Designing an antibody Fv against a bacterial DUF4926 domain-containing protein

The target is a bacterial DUF4926 domain-containing protein: MFKELDIAVLRRDVPEHDLKSGDIGAIVHCYDVGEMYEVEFVDAGGKTVALLTLGAADIRAMDGSEILHVRGLEKAAA

The starting Fv, numbered sequentially along each chain, is: VH: QVQLVQSGAEVKKPGSSVKVSCKASGYNLSRRELHWVRQAPGQGLEWIGYISISRGKIEYNQNFKDKATITADESTNTAYMELSSLRSEDTAFYFCARYPPIESYWGQGTTVTVSS VL: DIQLTQSPSSLSASVGDRVTMSCKSSQSLLDTTFGRNDFAWYQQKPGKAPKLLIYWAKNLASGVPSRFSGSGSGTDFTLTISSLQPEDIATYYCHQPLEGWTFGGGTKLEIK

Backbone model:
């Protein structure tokens, strides 16, 4: 169960947005139905990479035993 | 409470322009796409375009590319749509709508009437 | 461009009838990453803004009576009203958001 402004960890790749399992986003809205959330993924410069509607199957909480890691974003040629 | 409140009805002469406002309350306009849709009397729904402030993106239906200009003012949490070179066929209801659709919020509509 | 074709364009039925209407998309609307269809049904009553009935093809929106249901996947979608009520007089539109919004032409529902 997430609240607004919580950190959420993506559970699966989302290739259409160049996102991968393990990428982190922020909960920007909690919907009334189905434990659904609006999740914003931003790059280090604060630019929105994606704003996705995700459910509990798509995201998880960060584990206290995890080390944060950076992943470079590049718009690969198709 | 999420709400989209649009500016009042407009009666315009052909060749003039009109700017319709859509004020959002209960959420930050920059967090969602804000779309514009028109409906001519007795007709279906026709998408005009949208703005996404957070992604820095504005897109238009090709049929409206030279007709409509969509803007927003973050400080007032208000989106705008301006129609230029008005013609009688631009007479319609104009709606703003928030995306994504799970929680559907539409403005009440703004009537624009173009007559001589 | 994604086209949505609704049928029938108009429909007349009696209170208590089971009503169905369809919408066909020129392209698949199934999002295989999330296993859901980017497709919605809206109800519009005269003089009012459209109201969401069904999102992701089959999910009932908040506050919508359970007599409404959506089915279908990919390119073929159906809206069903299990027992028509007088307040269901409206025009119904299908909708997709993927490559610019597209609405179907509408199905006008009247009650005999």
């Amino acid at each position: 169960m997430f609240k607004e402004l919580d950190i959420a960890v993506l559970r699966r790749d989302v290739p259409e947005h160049d996102l991968k399992s393990g990428d982190i986003g922020a909960i920007v809205h909690c919907y009334d139905v189905g434990e659904m959330y609006e999740v914003e993924f931003v790059d280090a410069g604060g630019k929105t990479v994606a704003l996705l509607t995700l459910g509990a199957a798509d995201i998880r909480a960060m584990d206290g035993s995890e080390i944060l890691h950076v992943r470079g974003l590049e718009k690969a040629a198709a | 409470q999420v709400q989209l409140v649009q500016s009042g009805a407009e009666v315009k002469k052909p060749g003039s322009s009109v700017k319709v406002s859509c004020k959002a309350s209960g959420y930050n306009l920059s967090r969602r796409e804000l779309h514009w849709v028109r409906q001519a009397p007795g007709q279906g729904l026709e998408w005009i375009g949208y703005i996404s402030i957070s992604r820095g993106k504005i897109e238009y239906n090709q049929n409206f590319k030279d007709k409509a200009t969509i803007t927003a003012d973050e400080s007032t949490n208000t989106a705008y749509m301006e129609l230029s070179s008005l013609r009688s066929e631009d007479t319609a209801f104009y709606f703003c709508a928030r995306y994504p659709p799970i929680e559907s919020y539409w403005g009440q509509g703004t009537t624009v009437t173009v007559s001589s | 461009d994604i086209q949505l074709t609704q049928s029938p364009s108009s429909l007349s039925a009696s209170v208590g009838d089971r009503v169905t209407m369809s919408c066909k998309s020129s392209q698949s609307l199934l999002d295989t990453t999330f296993g859901r269809n980017d497709f919605a049904w809206y109800q519009q009553k005269p003089g009012k803004a459209p109201k969401l009935l069904i999102y992701w093809a089959k999910n009932l929106a908040s506050g919508v009576p359970s007599r409404f249901s959506g089915s279908g996947s990919g390119t073929d979608f159906t809206l069903t009203i299990s027992s028509l009520q007088p307040e269901d007089i409206a025009t119904y539109y299908c909708h997709q958001p993927l490559e610019g919004w597209t609405f179907g032409g509408g199905t006008k529902l009247e009650i005999k």

All structures and binding outcomes described here are computed predictions, not measurements.

The first design carries heavy R32→F and heavy P100→T, and it is predicted to bind more tightly than the starting Fv. Heavy F32 gives up the arginine's hydrogen bond to target H29 but still lies against that histidine. Where the proline only grazed the target, heavy T100 packs against target Y31 and hydrogen-bonds to it, something a proline side chain cannot do. Either substitution may supply the gain, and both are kept in the incumbent, the best design so far.

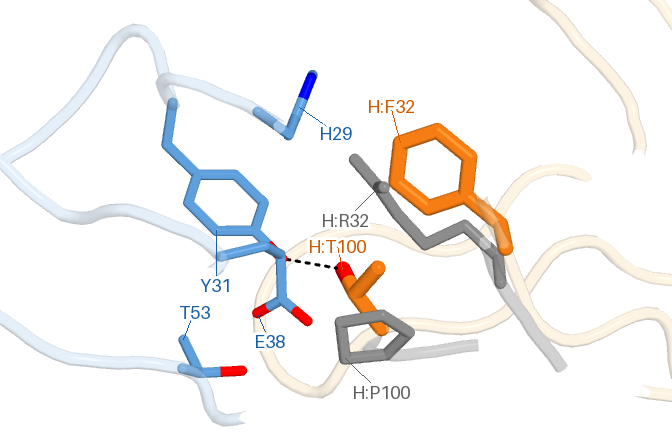
Heavy R32→F and P100→T near target H29, Y31, E38 and T53, with old side chains gray, new ones orange and target residues blue. These views use one predicted model apiece and draw its polar contacts as dashes; the text counts only contacts that most of the models share.

With light F34→R and light R36→F, predicted affinity decreases. In the incumbent, light F34 rests against target R12, V14, L54 and D58, while light R36 hydrogen-bonds to the backbone of target T53. The new residues cannot be placed reliably, so the explanation is tentative: arginine may suit the partly nonpolar patch poorly, and a phenyl ring cannot supply the hydrogen bond. The incumbent stands.

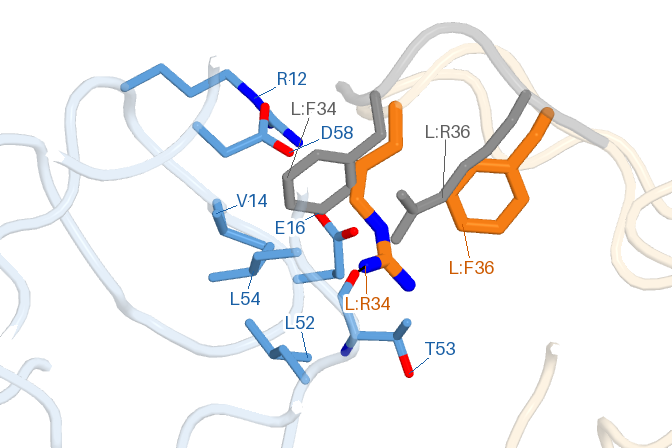
Light F34→R and R36→F near target R12, V14, T53, L54 and D58.

Heavy R98→Q together with light R36→S makes the modelled interaction weaker. The short serine loses the bond to the target T53 backbone, and the glutamine loses a marginal contact with target H29. A new salt bridge from heavy R31 to target E40 apparently does not compensate, and neither substitution is kept.

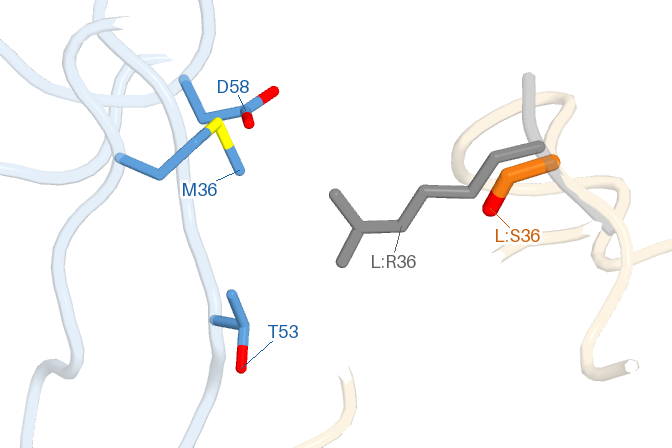
Light R36→S beside target M36, T53 and D58.

The next design combines heavy S54→A with heavy R55→L, and predicted affinity increases. Leucine packs against target T48 as arginine did, while alanine brushes target L51 as well as T48. These small differences hardly explain the gain, although less polar side chains plausibly suit a target strand made of V49, A50 and L51. This design becomes the incumbent.

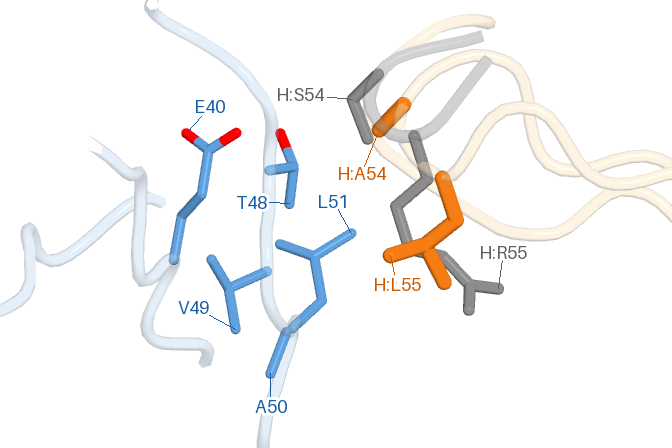
Heavy S54→A and R55→L beside target T48, V49, A50 and L51.

Adding heavy S52→L and heavy Y99→W is predicted to stabilize the complex. Heavy L52 reaches target L51, where serine made no lasting contact. Its neighbors also settle in, heavy A54 against target T48 and heavy L55 against target V49. Broader hydrophobic packing is the likely benefit. Neither aromatic residue at heavy 99 engages the target steadily, but an indirect contribution remains possible. Both substitutions are carried forward.

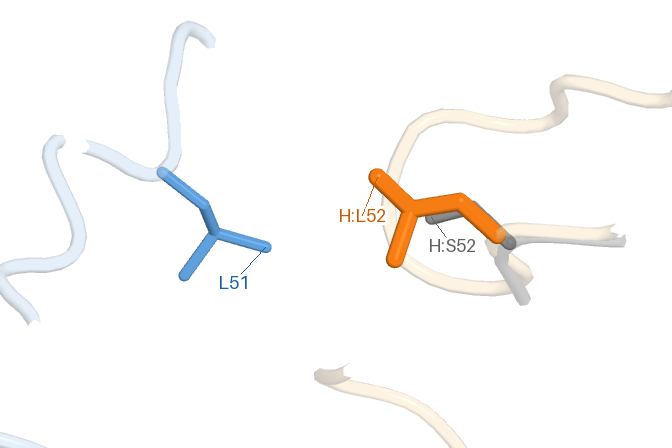
Heavy S52→L beside target L51.

A design with heavy I102→L and light D31→Y is predicted to bind more weakly. The tyrosine looks helpful, replacing a negative charge near target E16 with packing and a hydrogen bond. The leucine, however, keeps isoleucine's contacts with target Y31 and M36 while losing the one with target T53. The position of the side-chain branch may therefore matter more than the new hydrogen bond. The pair is dropped.

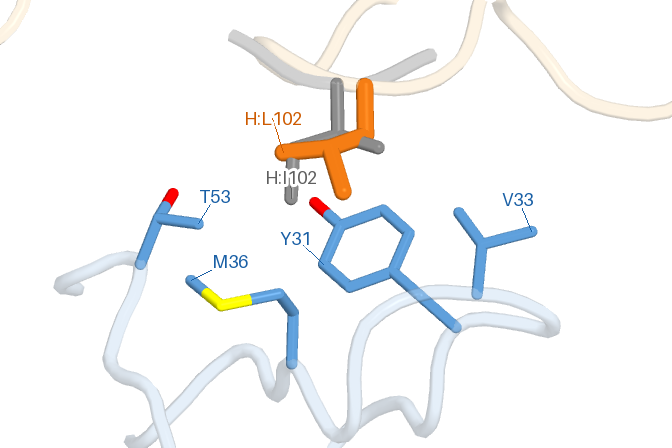
Heavy I102→L among target Y31, V33, M36 and T53.

When heavy F32→L accompanies light T33→W, the modelled interaction gets much weaker. Leucine loses the packing against target H29 and merely skims target E38. Tryptophan retains a backbone hydrogen bond to target R12 and reaches target D13 and P15, but it sacrifices threonine's hydrogen bond to target E16. Either loss could outweigh the added contacts, and the incumbent is retained.

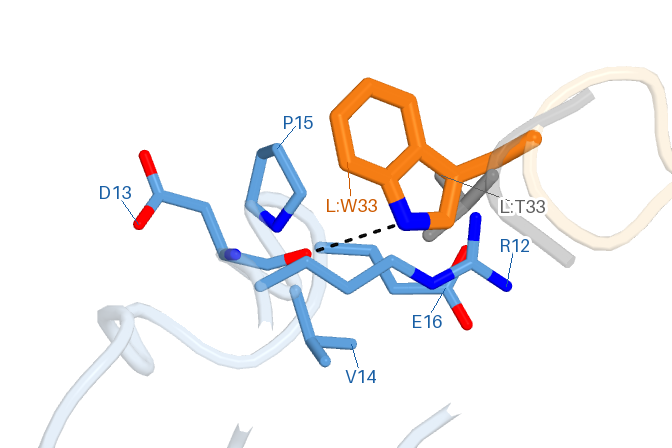
Light T33→W beside the target loop from R12 to E16.

Light D31→S and light Y55→N are together predicted to destabilize the complex. Serine removes the like charge near target E16 but makes no contact in its place. Asparagine loses the packing that light Y55, a framework residue, provides against target V33. That nonpolar contact seems worth more than any relief of repulsion, and the design is set aside.

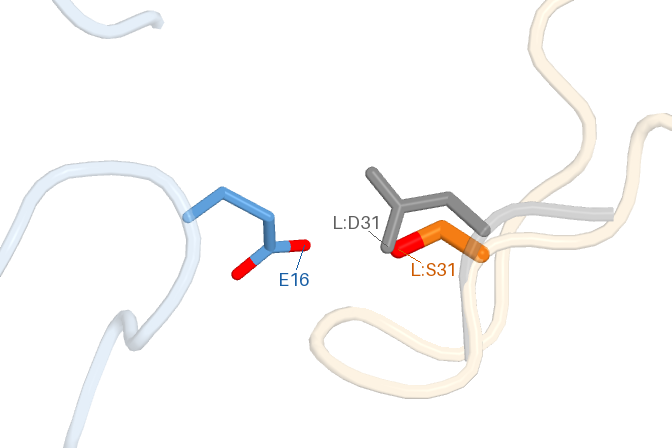
Light D31→S beside target E16.

With heavy F32→M and light Y55→F, predicted affinity decreases sharply. Light F55 still covers target V33, whereas heavy M32 has no stable contact, and heavy E103 also stops packing against target H29. This points to the missing ring at heavy 32, as the leucine result did, although a cost from removing the tyrosine hydroxyl cannot be excluded. Neither substitution is adopted.

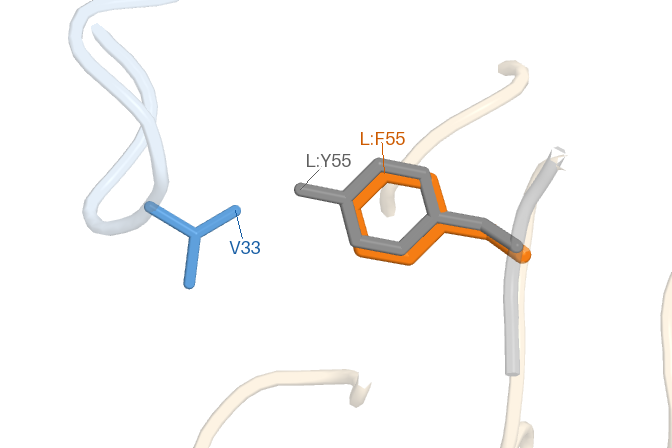
Light Y55→F beside target V33.

The design carrying the reversion heavy W99→Y and heavy T100→R is predicted to bind far more weakly. Arginine forms a salt bridge with target E38 and a hydrogen bond to the target L51 backbone, but it abandons target Y31. Heavy A54, P101 and E103 also lose packing against target T48, T53 and H29, respectively. The long side chain may disturb the surrounding fit, and the reversion, though out of steady contact, may alter the loop. The incumbent is unchanged.

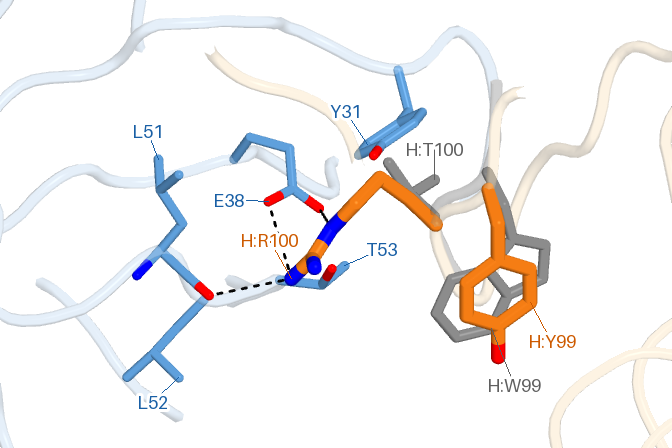
Heavy W99→Y and T100→R with target Y31, E38, L51 and T53.

Heavy L29→F paired with heavy R31→K makes the modelled interaction stronger. Lysine preserves the salt bridge to target E40 while giving up arginine's contact with target V28. Elsewhere, heavy F32 gains packing against target E38, and heavy E103 ends up clear of the like-charged target D32. Neither residue at heavy 29 holds a target contact, so any effect there is presumably on loop shape. The contacts explain the gain only in part, and this design is the new incumbent.

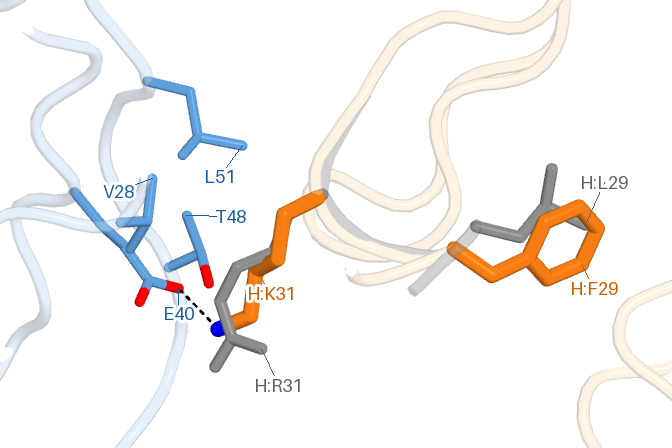
Heavy L29→F and R31→K with target V28, E40, T48 and L51.

After heavy K31→R and heavy F32→Y, predicted affinity decreases. Arginine still bridges to target E40, but tyrosine only skirts target H29 and E38, where phenylalanine sat closely. Heavy L52 also loses its packing against target L51. The added hydroxyl may fit poorly, though the return to arginine could share the blame. The incumbent stays.

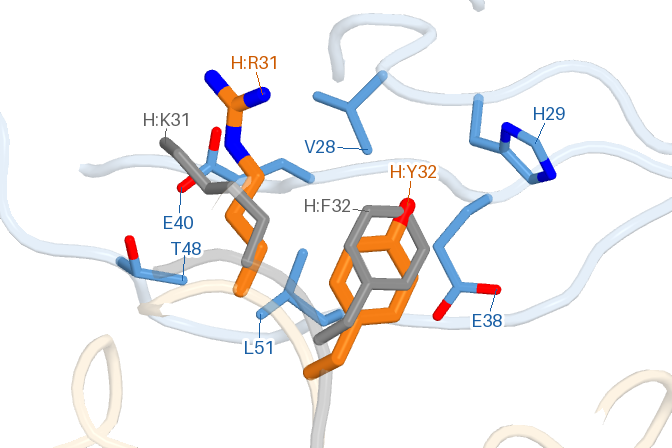
Heavy K31→R and F32→Y near target V28, H29, E38 and E40.

Heavy I58→L with light D38→Q leaves predicted affinity essentially unchanged. Neither position engages the target consistently, before or after. Light R36 gains a salt bridge to target D58 while heavy P101 loses packing against target T53, shifts that may offset each other or simply matter little. The substitutions are not carried forward.

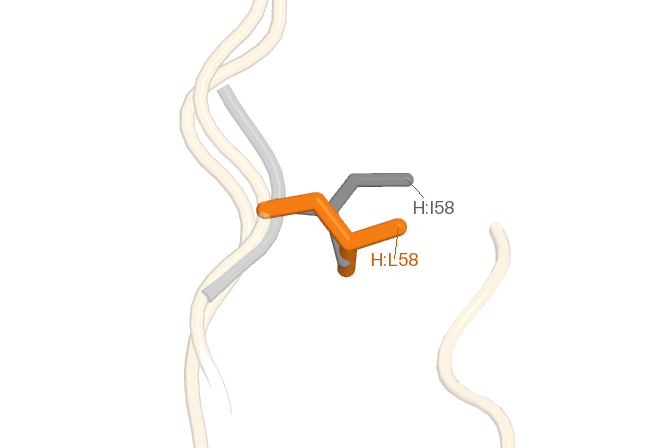
Heavy I58→L, with no target residue near enough to be drawn.

The combination of light F34→I and light R36→Y is predicted to destabilize the complex. Isoleucine is hydrophobic, yet it retains only a glancing contact with target R12, and tyrosine fails to replace the bond to the target T53 backbone. Neighboring light T33 also loses its hydrogen bonds to target R12 and E16. These loop residues appear to work as a unit, and the incumbent keeps the originals.

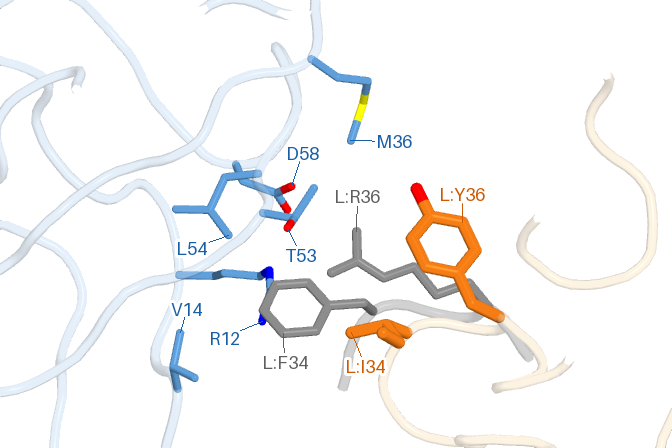
Light F34→I and R36→Y near target R12, V14, T53, L54 and D58.

With heavy L55→W and light W56→Q, the modelled interaction becomes far weaker. Heavy W55 covers more of the target than leucine, adding target H17 and A50, but light Q56 loses the packing against target M36 and T53. Removal of that broad light-chain ring is the likelier cause, so the value of heavy W55 alone remains unknown. Both substitutions are discarded.

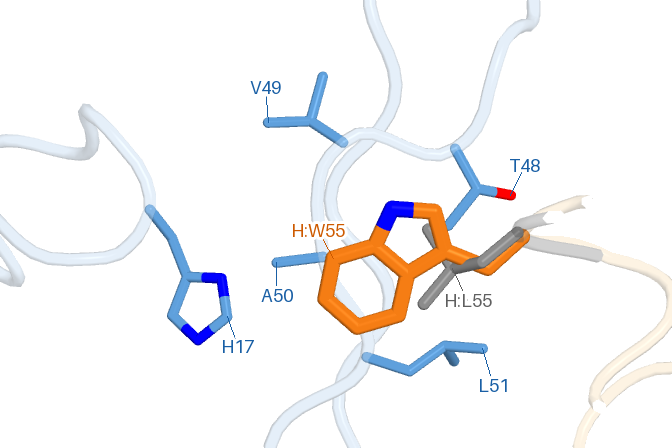
Heavy L55→W beside target H17, T48, V49, A50 and L51.

Restoring two starting residues through heavy L55→R and heavy T100→P gives a design predicted to bind more weakly. Arginine gains a hydrogen bond to the target V49 backbone but loses leucine's contact with target L51. Proline forfeits the hydrogen bond and close packing with target Y31, and heavy P101 and I102 no longer pack against target T53. This agrees with the earlier gains involving these positions, without separating their contributions, and the incumbent holds.

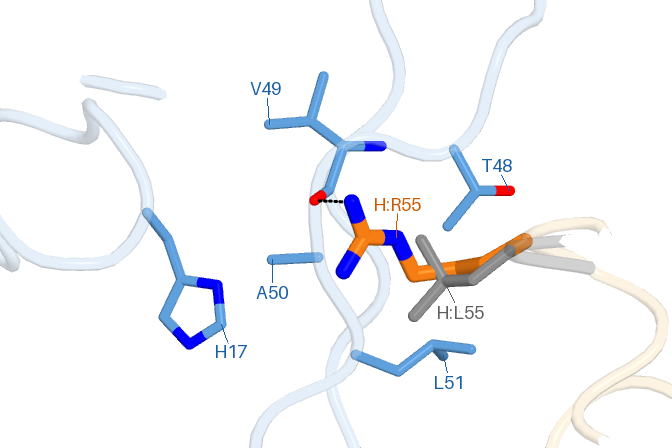
Heavy L55→R beside target H17, T48, V49, A50 and L51.

The best design overall carries heavy L29→F, R31→K, R32→F, S52→L, S54→A, R55→L, Y99→W and P100→T, with the light chain unchanged. It is predicted to bind far more tightly than the starting Fv, and its interface is modelled with confidence.

Its sequence is: VH: QVQLVQSGAEVKKPGSSVKVSCKASGYNFSKFELHWVRQAPGQGLEWIGYILIALGKIEYNQNFKDKATITADESTNTAYMELSSLRSEDTAFYFCARWTPIESYWGQGTTVTVSS VL: DIQLTQSPSSLSASVGDRVTMSCKSSQSLLDTTFGRNDFAWYQQKPGKAPKLLIYWAKNLASGVPSRFSGSGSGTDFTLTISSLQPEDIATYYCHQPLEGWTFGGGTKLEIK

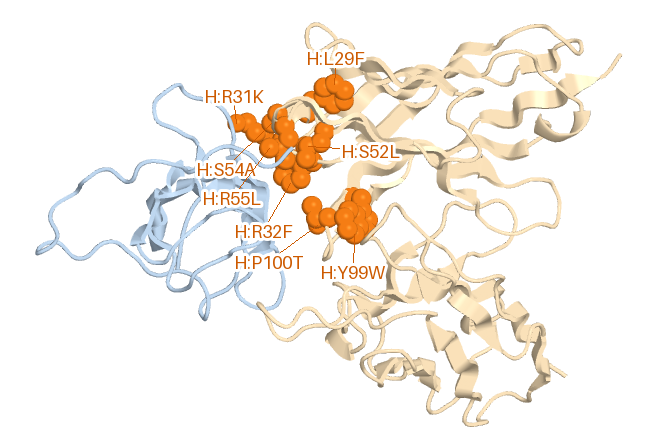
The whole final complex, with the target pale blue, the binder pale orange and side chains that differ from the start as orange spheres.

Against this target, the predictions favor close packing on the exposed strands, supported by well-placed polar groups. Because substitutions came in pairs, the preference at any single position is an inference. On the heavy chain, the favored arrangement has phenylalanine at 32 against target H29 and E38, and a positive side chain at 31, here lysine, opposite target E40. Nonpolar residues at heavy 52, 54 and 55 cover target T48, V49 and L51. Around target Y31, the predictions favor a small hydrogen-bonding threonine at heavy 100 and isoleucine at heavy 102, with heavy P101 against target T53 and heavy E103 bonded to target H29.

On the light chain, they favor keeping aromatic residues at 34 for the patch around target V14 and L54, at 55 for target V33, and at 56 for target M36 and T53. Light T33 and R36 supply hydrogen bonds to target E16 and the target T53 backbone. The predictions argue against replacing heavy F32, even with tyrosine, against arginine or proline at heavy 100, and against removing the light-chain rings. A new salt bridge or hydrogen bond is not expected to rescue a design that gives up this packing.